# Variants of a minibinder against a phage gp6-like head-tail connector protein

The target was the phage gp6-like head-tail connector protein from Limosilactobacillus.

Target sequence: MIDTQSMLDELCLDATDETTQLITDLLSQSESIIRDSVDKTKSIASYEQDPIFIRAAKTLCTQLYYDRTLTGGMSLGLQMMINHLKGEVGADGYKPNSTV

Starting binder sequence: SELEEKRETLLEQLDKLEEIVPDASEEGKEIIKEIRENPENYSYKEADKLVDRFLSIMLSEHGEMEGREAIQNVEGAFFLYAERKDKEERERQ

Folding the sequences together gives this model.
Amino acid sequence: MIDTQSMLDELCLDATDETTQLITDLLSQSESIIRDSVDKTKSIASYEQDPIFIRAAKTLCTQLYYDRTLTGGMSLGLQMMINHLKGEVGADGYKPNSTV
Amino acid sequence: SELEEKRETLLEQLDKLEEIVPDASEEGKEIIKEIRENPENYSYKEADKLVDRFLSIMLSEHGEMEGREAIQNVEGAFFLYAERKDKEERERQ
């Protein structure tokens, strides 16, 4: 579970009911976007075991806070983390054998 | 090697960050120097902690648009460098 207070601190936001709810919602959106980019058949809980996923979600949350429409697209740093997660999910499939 | 490639990417992002944000605070500059000079000293768990501190300092100073992207590119490049380094160490054992 990503710590909402640590995200508020990173963004220099006072903890109010409004800021806490906003950041909670943005973190949830960020996790969903990243999971859907990587492999949407896996649960958020399984991704939360990977510190690269946690870092990516915080990175995207920061971007959504400043740019809700993602006008600039995903940053290169975020894209690098997503590409890494795609490689890990493929490697962890346990069934890499091809079926004809 | 892939680790050398990730180190080169990290150094490139650090150069771009210093170009875009030349006026980082003294603490921000100390972390930038540490990442540039000693990235191999960090496990990915240790890199995660340093990244949290780095972001807290840098985004409070330069969190808008161009600065934010440069900061986050260093974040991603450093964290992935550290993860790759740890993976290679595990594979040697």

All structures and binding effects here were predicted computationally, not measured.

## 1. S56K

S56, on helix 3 of the binder, had no steady contact with the target. Swapping in lysine gave a stronger predicted binder. K56 lay against target loop residue C12, probably because the longer side chain spanned a gap that serine could not. This variant became the parent sequence.

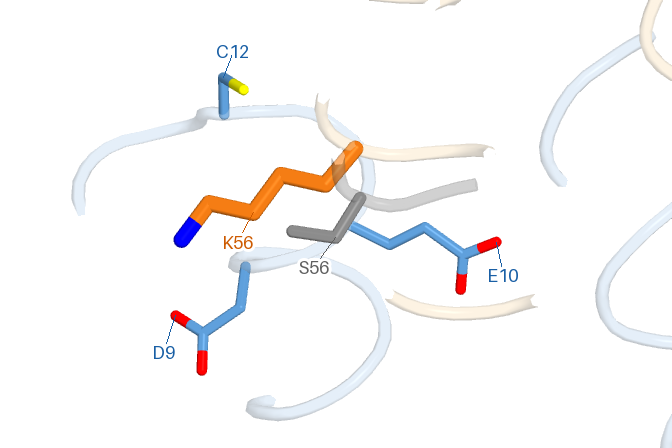
S56K near target D9, E10 and C12, with the old side chain in gray, the new one in orange and target residues in blue. These views use one predicted model apiece and draw its polar contacts as dashes; the description keeps to bonds found in a majority of the models.

## 2. A77S

On binder helix 4, A77 only grazed target M80. Relative to the parent sequence, A77S did not appreciably alter the predicted association. Serine grazed M80 too, and binder E75 gained packing against target T59. Either small residue seemed to suit this marginal contact, and A77 stayed.

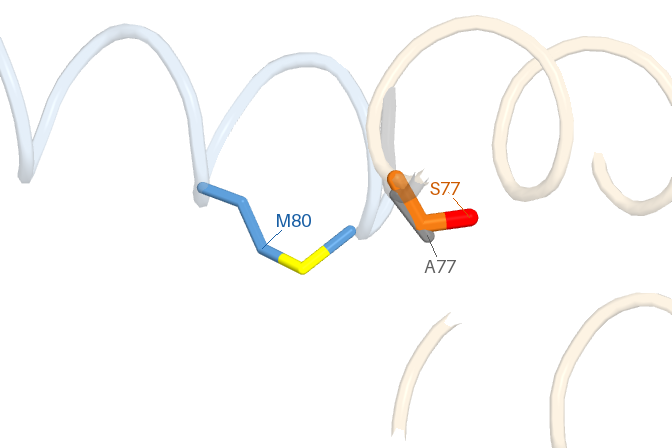
A77S beside target M80.

## 3. N73E

Binder N73, on helix 4, hydrogen-bonded to the backbone of target L76 and G77 and rested against L76. When N73E was modeled, it appeared to impair binding severely. Glutamate still bonded to that backbone and touched target S75 and L76, so the contacts did not explain the loss. Its extra length may have been hard to accommodate. The edit was dropped.

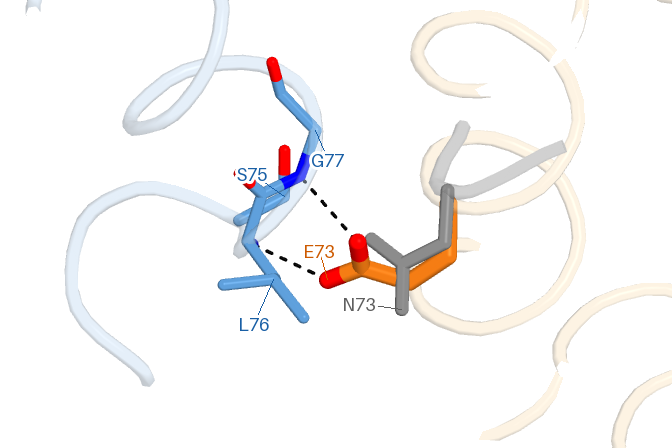
N73E with target S75, L76 and G77.

## 4. N73I

This edit replaced the same backbone-binding asparagine with a branched hydrophobic residue. The variant's predicted grip on the target loosened sharply. I73 made no lasting contact and the binder shifted: its T9 and Q13 met target M80 and its E64 bonded to target Y66, while its V51 and D52 lost their hold on target R55. Isoleucine's side chain cannot hydrogen-bond, which likely removed an anchor. N73 stayed.

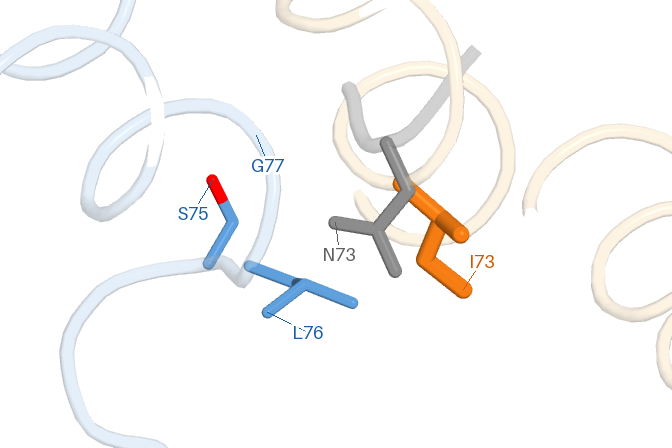
N73I with target S75, L76 and G77.

## 5. G63P/G76A

Binder G63, in the loop before helix 4, brushed target Y66, while G76, within that helix, skimmed target G77, M80 and M81. With both replaced, predicted affinity was raised relative to the parent sequence.

P63 now packed against target Y66, and A76 against target G77 and M81. Binder E69 and Q72 picked up target S75 and T62, respectively, while binder R68 lost target Q63 and N73 lost its bond to target L76. Proline may have stiffened the loop, and alanine may have steadied the helix and filled a small gap, but neither edit was tested alone. Both were carried forward.

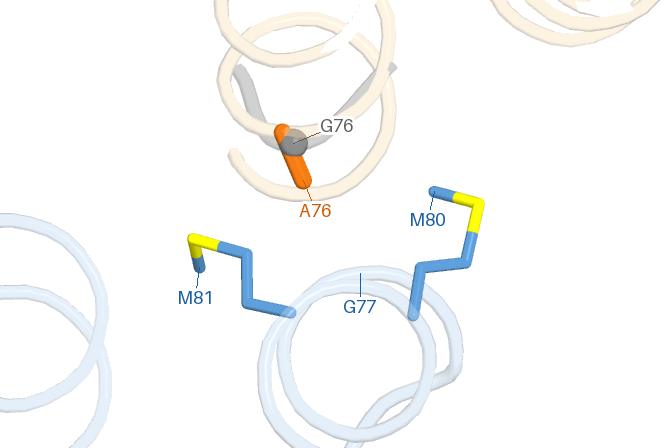
G76A with target G77, M80 and M81.

## 6. L80F

L80, on binder helix 4, nestled among target I52, M80, M81 and H84. For the binder carrying L80F, the modeled association was heavily disfavored. Phenylalanine touched the same residues, but binder E69, Q72 and A76 lost packing with target S75, T59 and M81, respectively. The bulky ring plausibly propped the helix away from the surface. Leucine was kept.

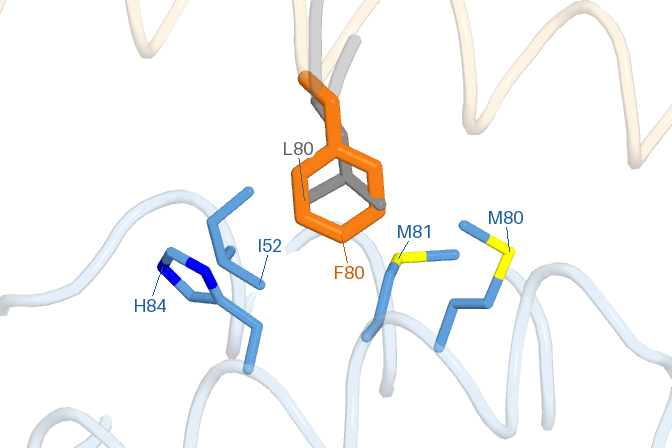
L80F among target I52, M80, M81 and H84.

## 7. N73D

In the parent sequence, binder N73 now hydrogen-bonded only to the backbone of target G77. With aspartate swapped in, the variant was predicted to bind much like the parent. D73 kept that bond and leaned on target L76. Since aspartate has glutamate's charge but asparagine's size, length was the likelier problem in N73E. The parent was unchanged.

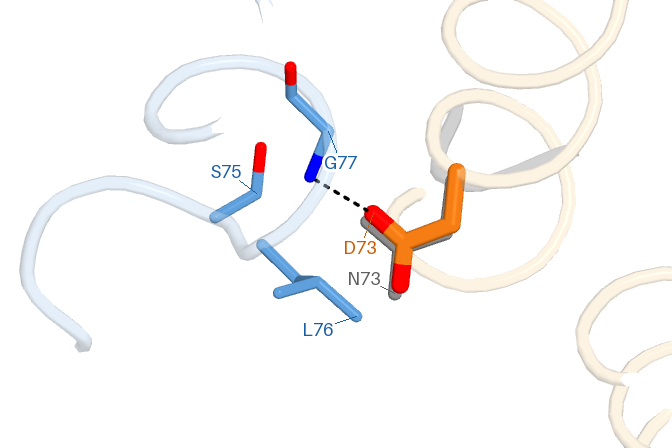
N73D with target S75, L76 and G77.

## 8. K56R/N73D

Binder K56 touched target C12, and N73 bonded to the backbone of target G77. Relative to the parent sequence, the paired edits left the computed association about the same. R56 still reached C12, and D73 held G77 and touched target L76, though binder V51 lost contact with target R55. Both replacements apparently did the same jobs as the originals, and neither was adopted.

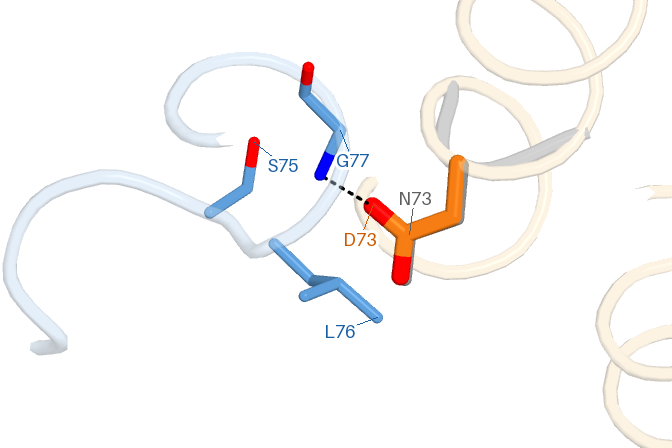
The N73D edit of this pair, with target S75, L76 and G77.

## 9. L59I

L59, on binder helix 3, made only glancing contact with target T62 and Y66. Modeling L59I appeared to leave binding unaffected. Isoleucine settled against Y66 while binder Q72 lost its packing on T62, changes that may have offset each other. L59 remained.

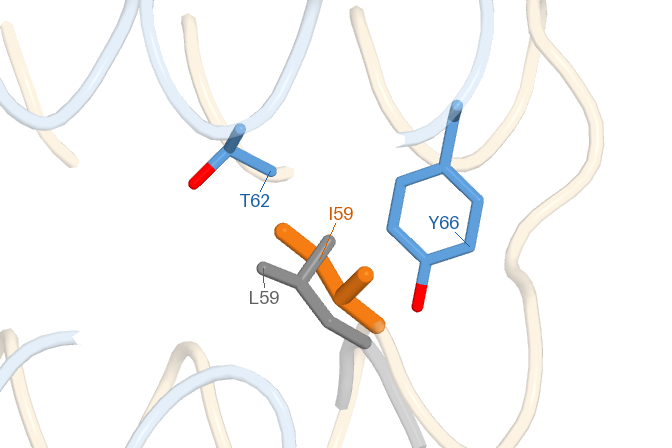
L59I near target T62 and Y66.

## 10. R92K

R92, near the binder's C-terminus, had no stable partner on the target. The predicted grip of the R92K variant neither tightened nor loosened. Lysine found no partner either, presumably because this end of helix 4 lay outside the interface. The edit was not kept.

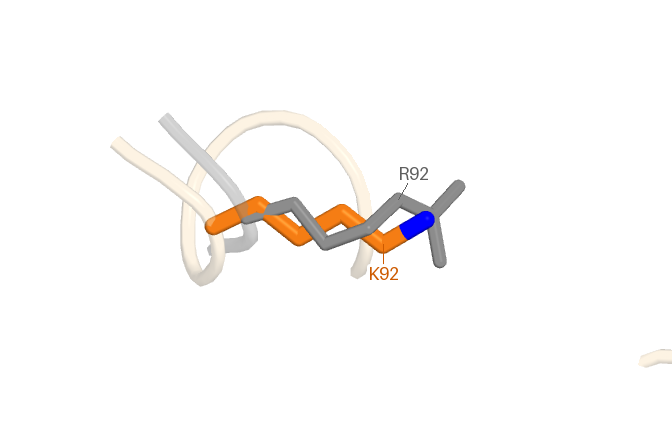
R92K, with no target residue close enough to draw.

## 11. N41D

Binder loop residue N41 did not engage the target. With N41D, predicted affinity was neither raised nor lowered. Aspartate also stayed out of contact, its charge probably too distant to matter, and N41 was retained.

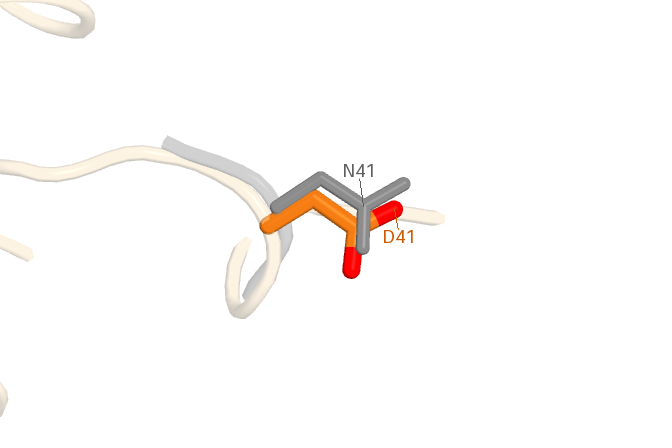
N41D, with no target residue near enough to show.

## 12. E75Q

E75, on binder helix 4, packed and formed a salt bridge with target R55 and hydrogen-bonded to target T59, but also sat near the like-charged target E10. For the binder carrying E75Q, predicted association was on par with the parent sequence. Glutamine preserved the packing and the hydrogen bond. Losing the salt bridge may have been balanced by relieving the repulsion. E75 stayed.

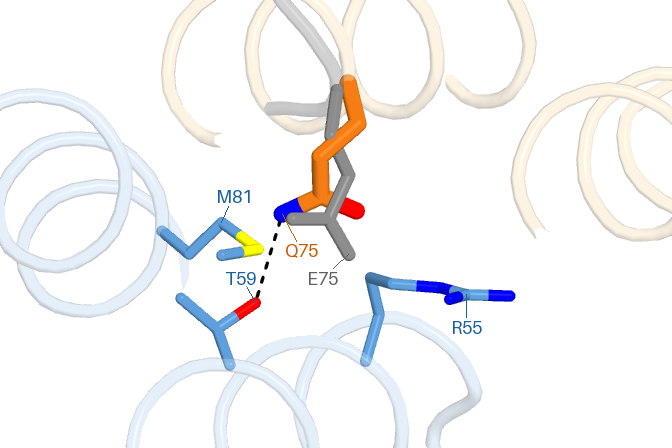
E75Q with target R55, T59 and M81.

## 13. E69D/K87R

On binder helix 4, E69 rested on target S75 and K87 scarcely reached target E88. Swapping in both edits left predicted binding about level with the parent sequence. The shorter D69 only brushed S75, R87 formed a salt bridge with E88, and binder Q72 gained a hydrogen bond to target Q63. These changes may have canceled, or each may have mattered little. Neither edit was carried forward.

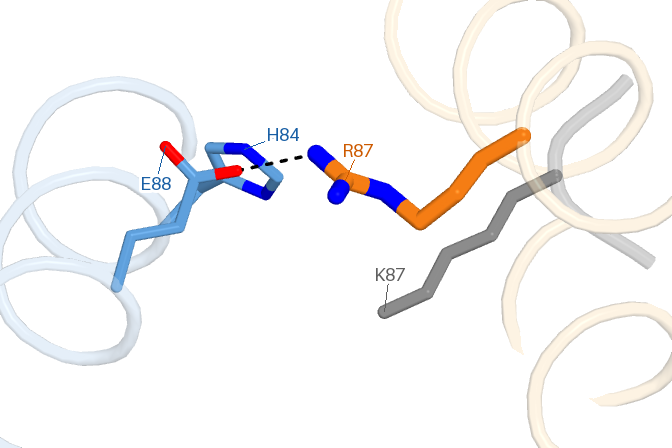
K87R near target H84 and E88.

## 14. F79L

F79, on binder helix 4, lay across target P51, I52 and R55. Relative to the parent sequence, F79L strengthened the predicted association.

Leucine kept only R55, while binder Y44 gained contact with I52. Binder V51 lost its packing on R55, and Q72 its bond to the backbone of target T59. The contacts alone did not account for the gain, although the smaller side chain may have let the surfaces fit together more comfortably. This variant became the parent sequence.

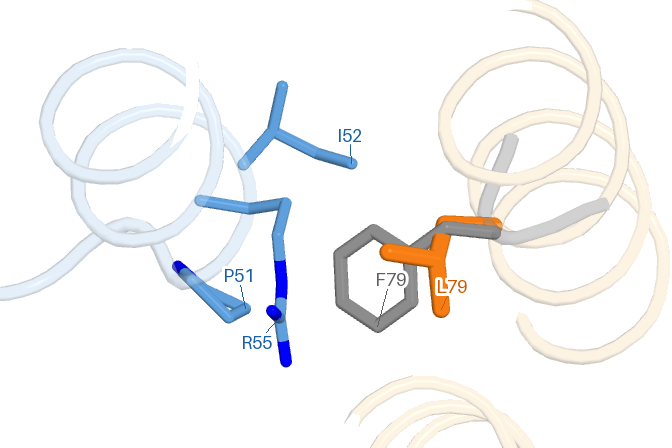
F79L with target P51, I52 and R55.

## 15. A76S

Binder A76 sat against target G77 and M81. When A76S was modeled, binding appeared unaffected. Serine kept those contacts and added a hydrogen bond to the G77 backbone, and binder Q72 regained its bond to the backbone of target T59. The cost of burying a hydroxyl may have used up any benefit. Alanine stayed.

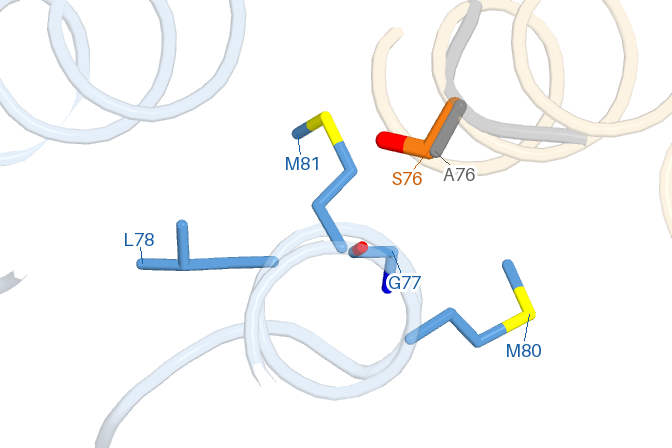
A76S with target G77, L78, M80 and M81.

## 16. E83I

E83, on binder helix 4, touched target I52 and H84, close to the negative charge of target E88. The computed grip of the E83I variant was about unchanged. Isoleucine kept I52 and removed the like-charge pairing but gave up H84, possibly an even trade. The edit was set aside.

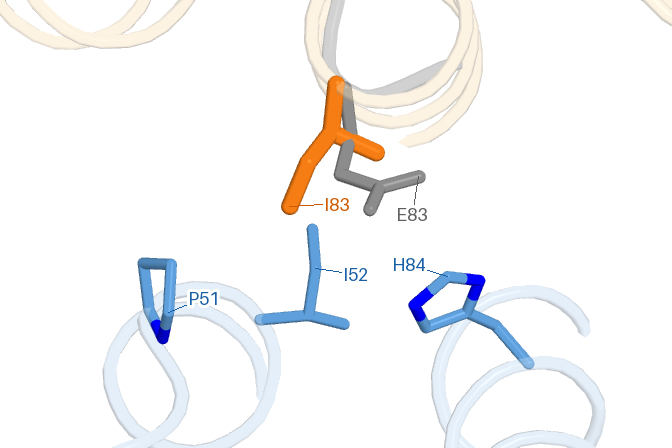
E83I with target P51, I52 and H84.

## 17. N73W

Here tryptophan replaced the binder asparagine that bonded to the backbone of target G77. Predicted affinity fell far below that of the parent sequence. The variant could not be placed reliably on the target, so its contacts were unknown. Most likely the large indole had no room so close to the backbone. N73 was kept.

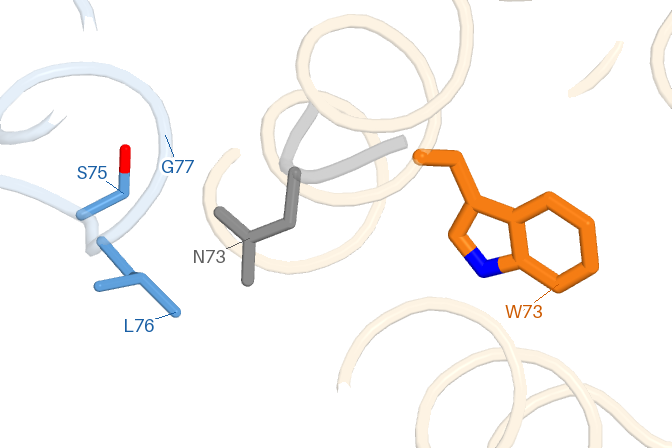
N73W overlaid on the parent's pose, with target S75, L76 and G77.

## 18. N73H

Histidine next took the place of binder N73, the hydrogen-bond partner of target G77. For this variant, predicted association was disfavored relative to the parent sequence. H73 touched target L76 but lacked the backbone bond, suggesting that a polar ring could not reproduce asparagine's geometry. The edit was dropped.

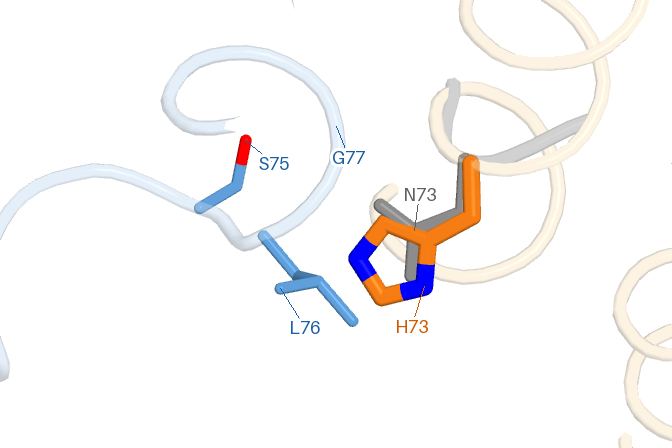
N73H with target S75, L76 and G77.

## 19. E40R

E40, in a binder loop, made no persistent contact with the target. With arginine swapped in, the variant was expected to bind much like the parent sequence. R40 made none either, so the charge reversal was probably too remote to count. E40 remained.

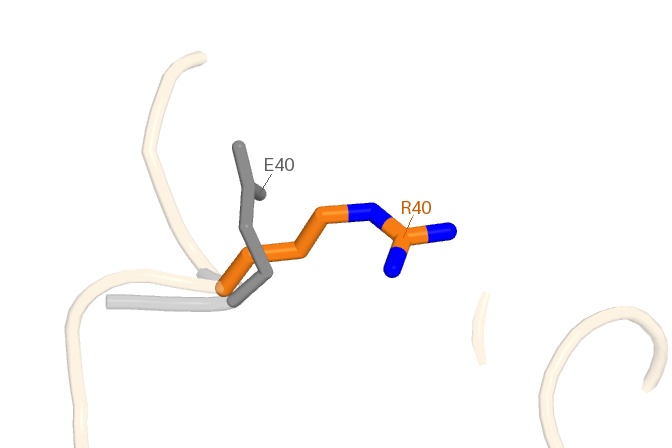
E40R, with no target residue within drawing range.

## The best design and what the target wants

The best design carried S56K/G63P/G76A/F79L. It was predicted to bind far better than the starting binder, and its interface was modeled with confidence.

Final sequence: SELEEKRETLLEQLDKLEEIVPDASEEGKEIIKEIRENPENYSYKEADKLVDRFLKIMLSEHPEMEGREAIQNVEAAFLLYAERKDKEERERQ

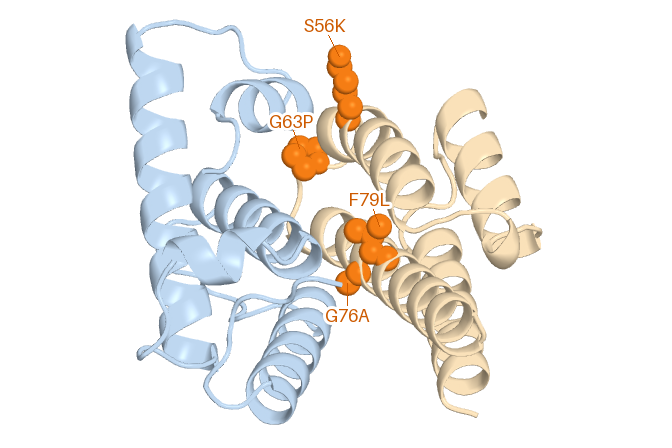
The whole final complex, with the target in pale blue, the binder in pale orange and side chains that differ from the start as orange spheres.

The predictions favored a close fit along binder helix 4. Position 73 needed a short polar side chain, asparagine or aspartate, able to hydrogen-bond to the backbone of target G77. Alanine or serine at 76 fitted against target G77 and M81. Leucine was preferred to phenylalanine both at 79, beside target R55, and at 80, in the largely hydrophobic patch of target I52, M80, M81 and H84.

Around that core, the predictions favored lysine or arginine at binder position 56, long enough to reach target C12. Proline at 63 against target Y66 was favored too, though tested only together with G76A. Binder D48, D52 and E75 formed salt bridges with target R55, and D52 also paired with target K58. Of these acidic residues only E75 was varied, and its charge appeared dispensable.

The choices to avoid, according to the predictions, were longer, bulkier or nonpolar side chains at binder position 73 and phenylalanine at 80. Edits away from the interface brought no predicted gain, and an extra hydrogen bond or salt bridge did not guarantee one.